# Substitutions in a minibinder against phosphoheptose isomerase

Target, phosphoheptose isomerase: MKKEIESSLNESINIKTELLSNSVETVAQIANILIEAFQAGHSLFLMGNGGSAADAQHISGELVGRFKKNRKPLPALALTTDTSVLTAIANDFGYDHCFERQVDAFVKDGDIVIGLSTSGNSSSIINAALVAKGKGARTIAFTGKDGGRLKDHVDVCLEIPSTDTARIQECHITIGHILCSIIEKELFK

Starting minibinder: GIKFFYRYGDKPTISQLREAFEKYKASLGDKKKKRRAFNYLYETLYFIVMVNGLPLSDKEEMIELLEEILKYLDEEEKKDVKRVMARVEAL

Predicted structure:
Amino acid sequence: MKKEIESSLNESINIKTELLSNSVETVAQIANILIEAFQAGHSLFLMGNGGSAADAQHISGELVGRFKKNRKPLPALALTTDTSVLTAIANDFGYDHCFERQVDAFVKDGDIVIGLSTSGNSSSIINAALVAKGKGARTIAFTGKDGGRLKDHVDVCLEIPSTDTARIQECHITIGHILCSIIEKELFK
Amino acid sequence: GIKFFYRYGDKPTISQLREAFEKYKASLGDKKKKRRAFNYLYETLYFIVMVNGLPLSDKEEMIELLEEILKYLDEEEKKDVKRVMARVEAL
């Protein structure tokens, strides 16, 4: 028991050390994309499955609510929360369309779409990214090792250097919080 | 090599989809090249059908091409392409 706890914590530390060495520029690029979009009056849309759906909602909550500053809400929406929409699309069209159809309905030219997929191979996320691109949105992926298929379909891909879903999602929310801090400081000086 | 992928306003053609298919077939000996070639093939198809809308007059030609493409795809690739093909069949 104790050895597994220590090993898991050490794995998390090691992955974040690799991110520090290899991914700071990518995170800065994503931050700048989001800051520019919010300054121009555009909205952020987030999506993911399972634990990545929770991550999408978590990040949205930090932006619409607040993170560390008492400030105006930033326009962010997780497409993971309306169970009526999700079940209607899944029943009538298939689950792989559940984010795609919402992107088609809501996303406009200049908006930002973030797809969270630990494998990078989730069809529901890939299809949403493609519709977003077709609508003139900037597209960002949060993935695991090598980015999967999703990496080739987005403008920027944050690749966590792991194949373990749990370790990947820890990093996704870590970066999500870092982005919230940067965005908040830059937009509300 | 694989062409640059598409962006807002691009209107790829069935001829470009045929080119993407030839590049996919040429990539089958290399897992890394195959994945990128499939991604290009799929995005080309997706833009023609899902983003821009396939003209009804092209329905039969597209179905014939997709049936040929499906013969070369692995099981995961087939899932994505069949979903787009269902949209074409419904025209």
């Amino acid at each position: 028991m104790k050895k597994e706890i220590e090993s898991s914590l050490n794995e998390s530390i090691n992955i974040k050390t690799e991110l520090l060495s290899n991914s700071v520029e990518t995170v800065a690029q994503i931050a700048n994309i989001l800051i520019e979009a919010f300054q121009a009056g555009h909205s952020l849309f987030l999506m993911g499955n399972g634990g990545s759906a929770a991550d999408a909602q978590h990040i949205s909550g930090e932006l619409v609510g607040r993170f560390k500053k008492n400030r105006k809400p930033l326009p962010a929406l997780a497409l993971t929360t309306d169970t009526s929409v999700l079940t209607a699309i899944a029943n009538d069209f298939g689950y792989d369309h559940c984010f795609e159809r919402q992107v088609d309905a809501f996303v406009k030219d200049g908006d930002i779409v973030i797809g969270l997929s630990t494998s990078g191979n989730s069809s529901s996320i890939i299809n949403a990214a493609l519709v977003a691109k077709g609508k003139g949105a900037r597209t960002i992926a949060f993935t695991g090792k090598d980015g999967g298929r999703l990496k080739d379909h987005v403008d920027v891909c944050l690749e966590i250097p792991s194949t373990d879903t749990a370790r990947i999602q820890e990093c996704h929310i870590t970066i999500g919080h870092i982005l919230c801090s940067i965005i908040e400081k830059e937009l509300f000086k | 090599g694989i062409k640059f992928f598409y962006r807002y306003g691009d209107k790829p053609t069935i001829s470009q989809l045929r080119e993407a298919f030839e590049k996919y077939k040429a990539s089958l000996g290399d897992k890394k090249k195959k994945r990128r070639a499939f991604n290009y093939l799929y995005e080309t198809l997706y833009f023609i059908v899902m983003v821009n809308g396939l003209p009804l007059s092209d329905k039969e030609e597209m179905i014939e091409l997709l049936e040929e493409i499906l013969k070369y795809l692995d099981e995961e690739e087939k899932k994505d392409v069949k979903r787009v093909m269902a949209r074409v069949e419904a025209l």

All structures and effects on binding described here come from computation, not experiment.

## 1. R35Y+E43D

Q: How does R35Y+E43D in binder helix 2 compare with the starting design, the initial baseline?

A: It is predicted to bind far worse. R35 forms a salt bridge with target D146, while E43 pairs with target K133 and hydrogen-bonds to target H153. Tyrosine lacks the charge and aspartate has less reach, so either substitution could be responsible. The mutant cannot be placed reliably on the target.

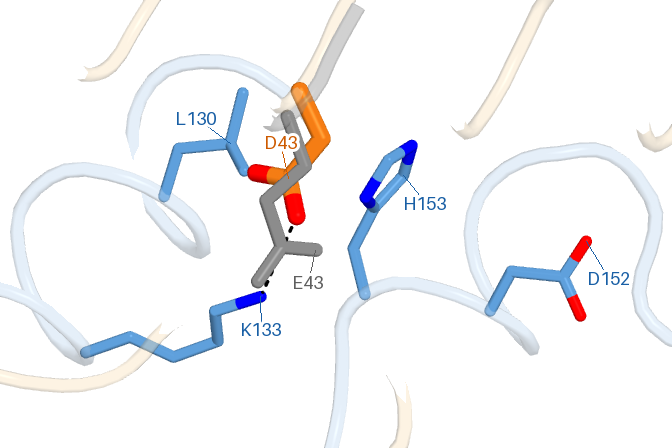
E43D near target L130, K133 and H153, with the old side chain gray, the new one orange and target residues blue. These views use one predicted model apiece and draw its polar contacts as dashes; the discussion ignores those that don't recur across predictions.

## 2. R83A

Q: What does R83A do in binder helix 4?

A: It gives a predicted gain and enters the baseline. R83 lies against target D96 and H97, whereas alanine only grazes H97. Binder K79 gains a salt bridge to target D96, suggesting that trimming the arginine makes room for a better charge pair.

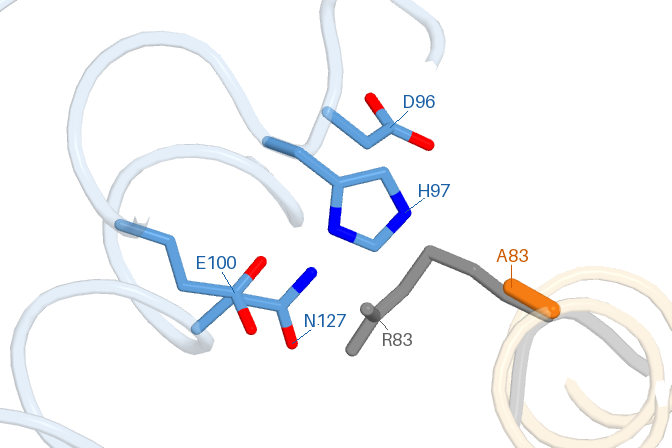
R83A with target D96, H97, E100 and N127.

## 3. N39E+E43D

Q: How does N39E+E43D in helix 2 fare?

A: Predicted affinity decreases sharply, and no dependable binding mode emerges. Binder N39 hydrogen-bonds to target R149 and D152. Glutamate there may repel D152, and shortening binder E43 may strain its bridge to target K133, but the two effects cannot be separated.

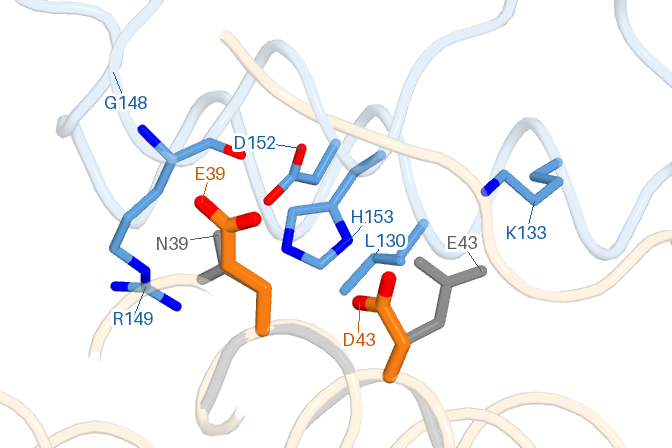
N39E+E43D overlaid on the baseline pose, with target K133, R149, D152 and H153.

## 4. R7E

Q: What follows from the charge reversal R7E in the binder's N-terminal loop?

A: A large predicted loss follows, with the binder's position uncertain. R7 only brushes target K133, so its contacts do not explain the result.

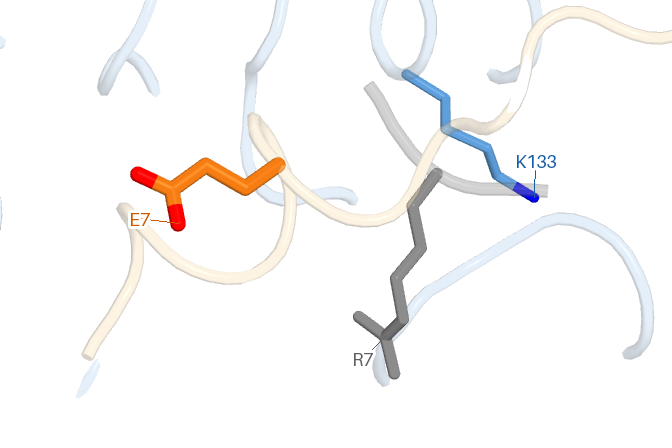
R7E overlaid on the baseline pose, beside target K133.

## 5. F4K+E43T

Q: What happens with F4K+E43T, spanning the loop and helix 2?

A: The mutant greatly underperforms in silico and has no trustworthy placement. F4 rests against target K133 and D155, and E43 pairs with that same K133. Adding a positive charge near this lysine while removing its acidic partner is plausibly unfavorable.

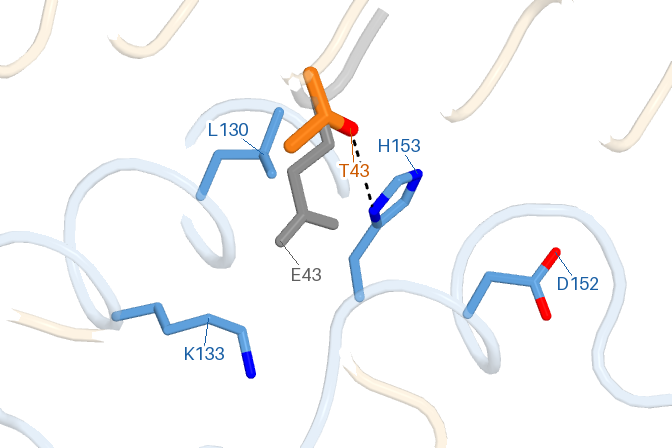
E43T with target L130, K133, D152 and H153.

## 6. F5Y

Q: What is the effect of adding a hydroxyl to the loop through F5Y?

A: Predicted affinity decreases. Both rings lie against target D152, so the contacts offer no clear reason for the difference.

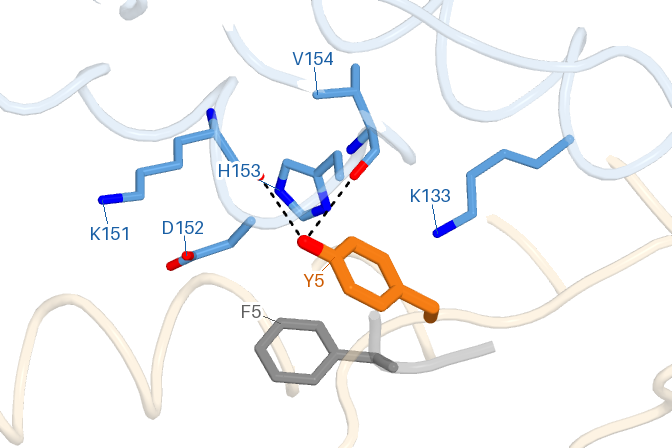
F5Y with target K133, K151, D152 and H153.

## 7. M50L+K79G

Q: How does M50L+K79G, in helices 2 and 4, compare?

A: It is predicted to be strongly deleterious, leaving the complex poorly defined. M50 hardly meets target E100, but K79 supplies the salt bridge to target D96. Glycine removes that charge and may loosen the helix, although a cost from leucine cannot be excluded.

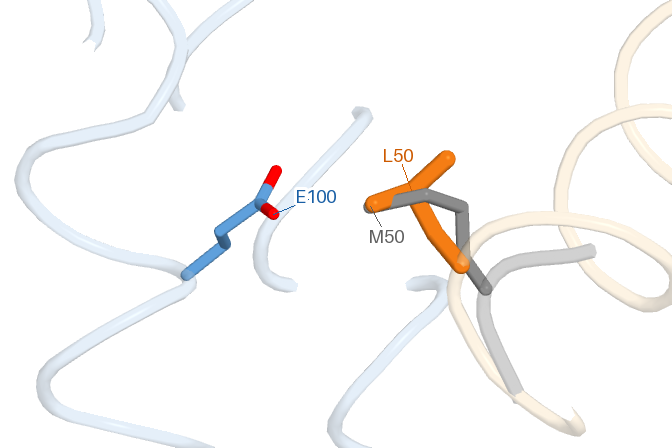
M50L beside target E100.

## 8. R35L+N39R

Q: What comes of R35L+N39R, which moves an arginine one turn along helix 2?

A: The result is a large predicted loss, without a reliable docking arrangement. Leucine cannot replace the salt bridge from binder R35 to target D146. Arginine at 39 may crowd the site where asparagine hydrogen-bonds, and may repel target R149.

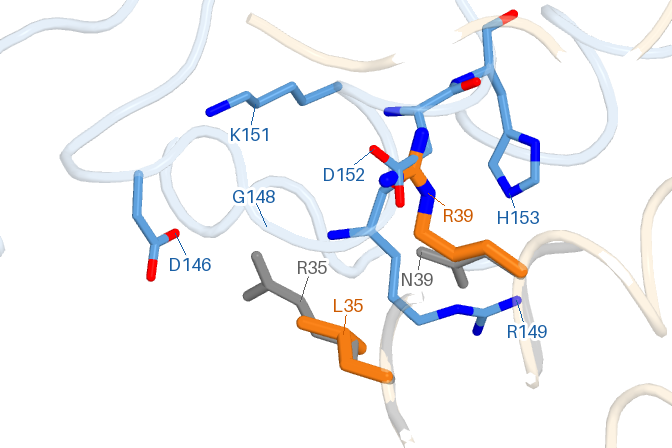
R35L+N39R overlaid on the baseline pose, with target D146, G148, R149 and D152.

## 9. Y8L

Q: How does the loop respond to Y8L?

A: The mutant is predicted to bind much worse, and its placement is doubtful. Y8 covers target G134, K135 and G136 at the end of a helix. Leucine, shorter and entirely nonpolar, may fit this backbone-rich surface poorly.

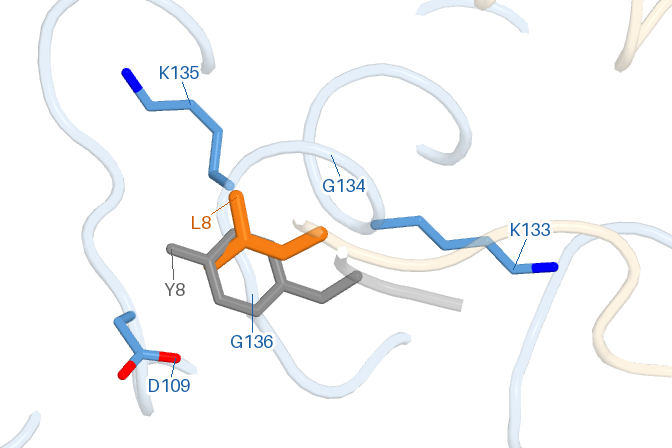
Y8L with target D109, G134, K135 and G136.

## 10. Y8D+N39R

Q: What does Y8D+N39R do across the loop and helix 2?

A: Predicted affinity decreases steeply, and no convincing complex forms in the model. Aspartate probably covers less of target G134 to G136 than tyrosine and may repel nearby target D109. Arginine may also disrupt the hydrogen bonds from binder position 39 to target R149 and D152.

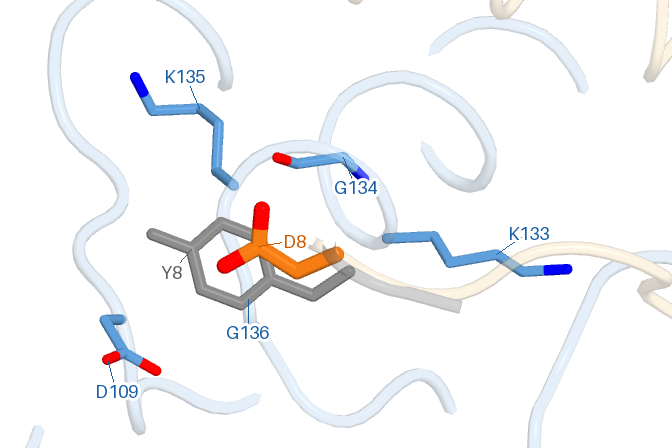
Y8D overlaid on the baseline pose, with target D109, G134, K135 and G136.

## 11. A83L

Q: How does A83L in helix 4 perform?

A: It underperforms by a wide margin in silico, with no settled binding mode. A83 makes only glancing contact with target H97. Even the larger arginine allows a defined complex, so leucine's branched, nonpolar shape may matter more than size beside this polar loop.

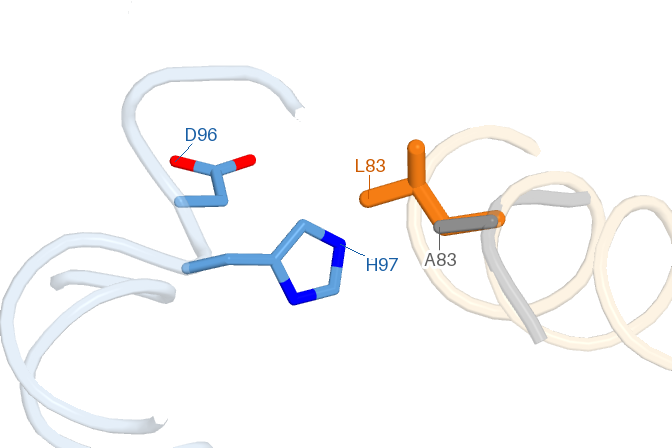
A83L with target D96 and H97.

## 12. F5V

Q: What does F5V change in the loop?

A: It brings a large predicted loss. F5 leans on target D152, and valine removes that ring. With no reliable structure for the mutant, it is unclear whether lost contact or the backbone preferences of β-branched valine matter more.

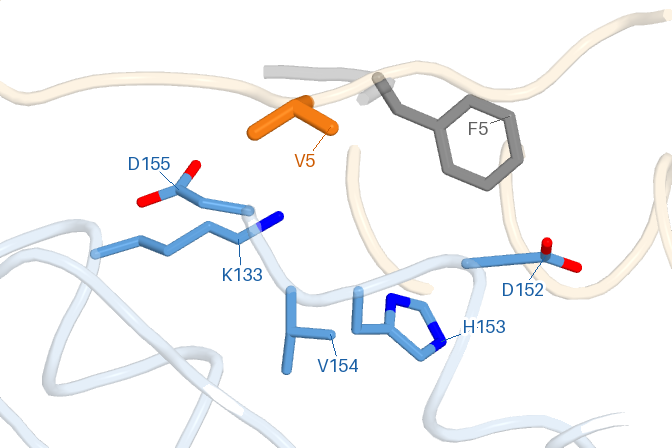
F5V with target K133, D152, H153 and D155.

## 13. F5G+F38Y

Q: What happens with F5G+F38Y, in the loop and helix 2?

A: Predicted affinity increases greatly, and both substitutions join the baseline. G5 gives up the contact with target D152 and only skims target K133, while Y38 rests on target R149 as phenylalanine does.

Elsewhere, binder R7 gains a salt bridge to target D155, and binder Y8 forms a backbone-to-backbone hydrogen bond with target K133. Binder R36 settles against target D152, though binder Y46 loses contact with target V131. Glycine's flexibility may let the loop sit better, but neither substitution is tested alone, so neither can take the credit.

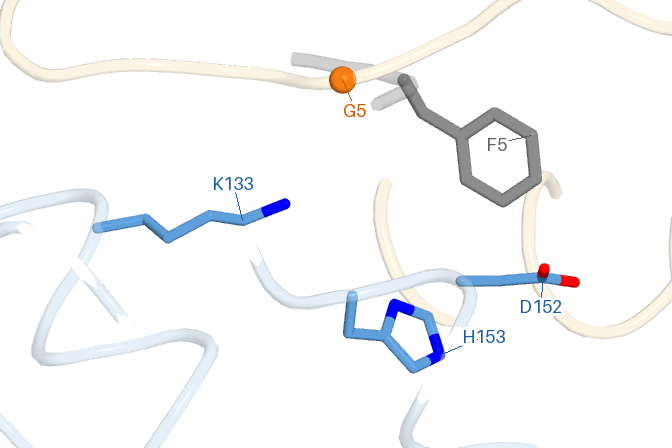
F5G with target K133, D152 and H153.

## 14. R35Y+N39Q

Q: How does R35Y+N39Q in helix 2 compare with this baseline?

A: It is predicted to be highly deleterious, and the binder's orientation becomes uncertain. Tyrosine removes the charge that pairs with target D146. Glutamine keeps the amide of binder N39, but its extra carbon may misalign the hydrogen bond to target D152.

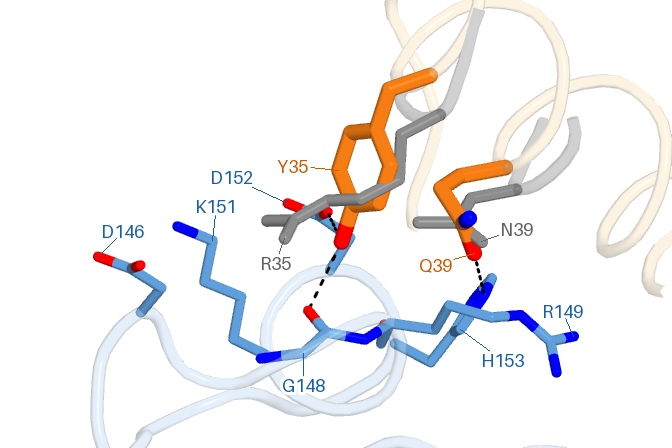
R35Y+N39Q with target D146, R149, D152 and H153.

## 15. E43N+D80H

Q: What results from E43N+D80H, in helices 2 and 4?

A: The mutant is predicted to bind far worse and cannot be docked with confidence. E43 engages target K133 and H153. D80 pairs with target R149 and hydrogen-bonds to target S123, despite sitting near the like charge of target D96. Losing both acids probably outweighs any relief of that repulsion.

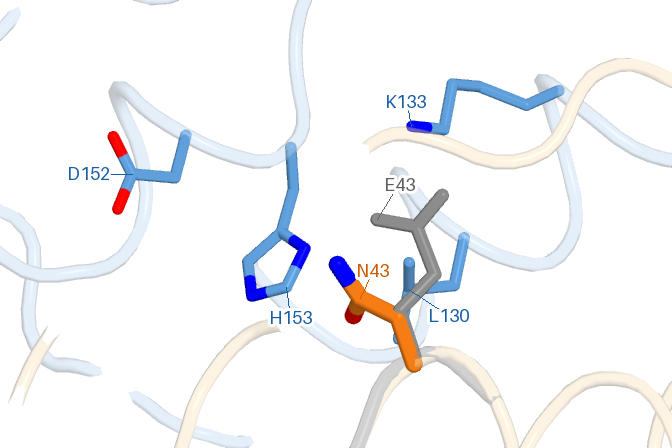
E43N overlaid on the baseline pose, with target L130, K133 and H153.

## 16. Y8K

Q: What does Y8K do in the loop?

A: It outperforms the baseline in silico and is kept. Lysine preserves tyrosine's contacts with target G134, K135 and G136, along with the backbone hydrogen bond to target K133, and adds a salt bridge to target D109. Its long carbon chain appears to stand in for the ring while its charged tip reaches the acid.

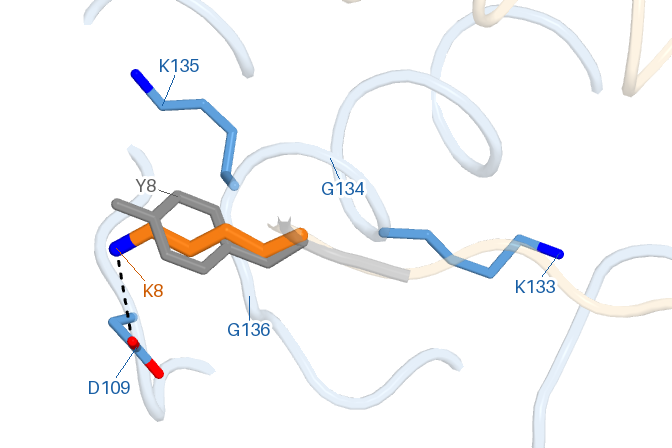
Y8K with target D109, K133, G134, K135 and G136.

## The best design and what the target wants

The best design carries F5G+Y8K+F38Y+R83A and is predicted to bind far better than the start, with a confidently modelled interface.

Final sequence: GIKFGYRKGDKPTISQLREAFEKYKASLGDKKKKRRAYNYLYETLYFIVMVNGLPLSDKEEMIELLEEILKYLDEEEKKDVKAVMARVEAL

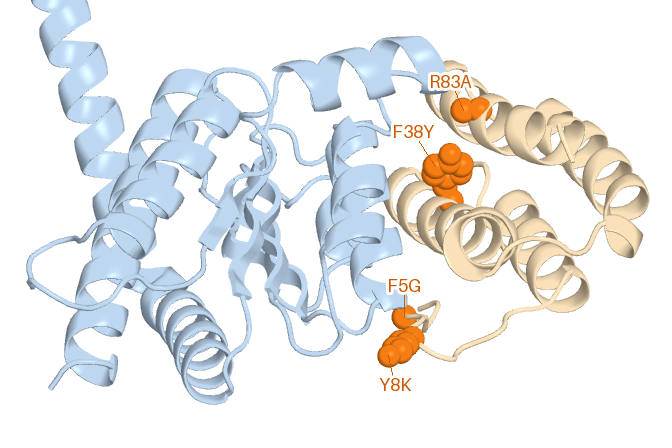
The final complex, with the target pale blue, the binder pale orange and side chains that differ from the start as orange spheres.

The predictions favor a helix 2 with closely matched polar groups: asparagine at 39 for target R149 and D152, glutamate at 43 for target K133 and H153, and arginines at 35 and 36 against target R149 and D152, respectively. Every mutant altering binder position 35, 39 or 43 shows a large predicted loss, although each carries two substitutions.

Aromatic residues complete this face in the model. Binder Y38 lies on target R149, binder Y42 and Y46 cover target L130 while hydrogen-bonding to target N127 and E100, and binder F47 meets target K133 and G134. Of these binder positions, only 38 is varied here.

Around that helix, the predictions favor complementary charges: binder R7, K8 and K79 for target D155, D109 and D96, and binder D80 for target R149. They also favor alanine at binder position 83, and glycine at 5 when paired with tyrosine at 38. They disfavor glutamate at 7, leucine at 8 or 83, and valine or tyrosine at 5.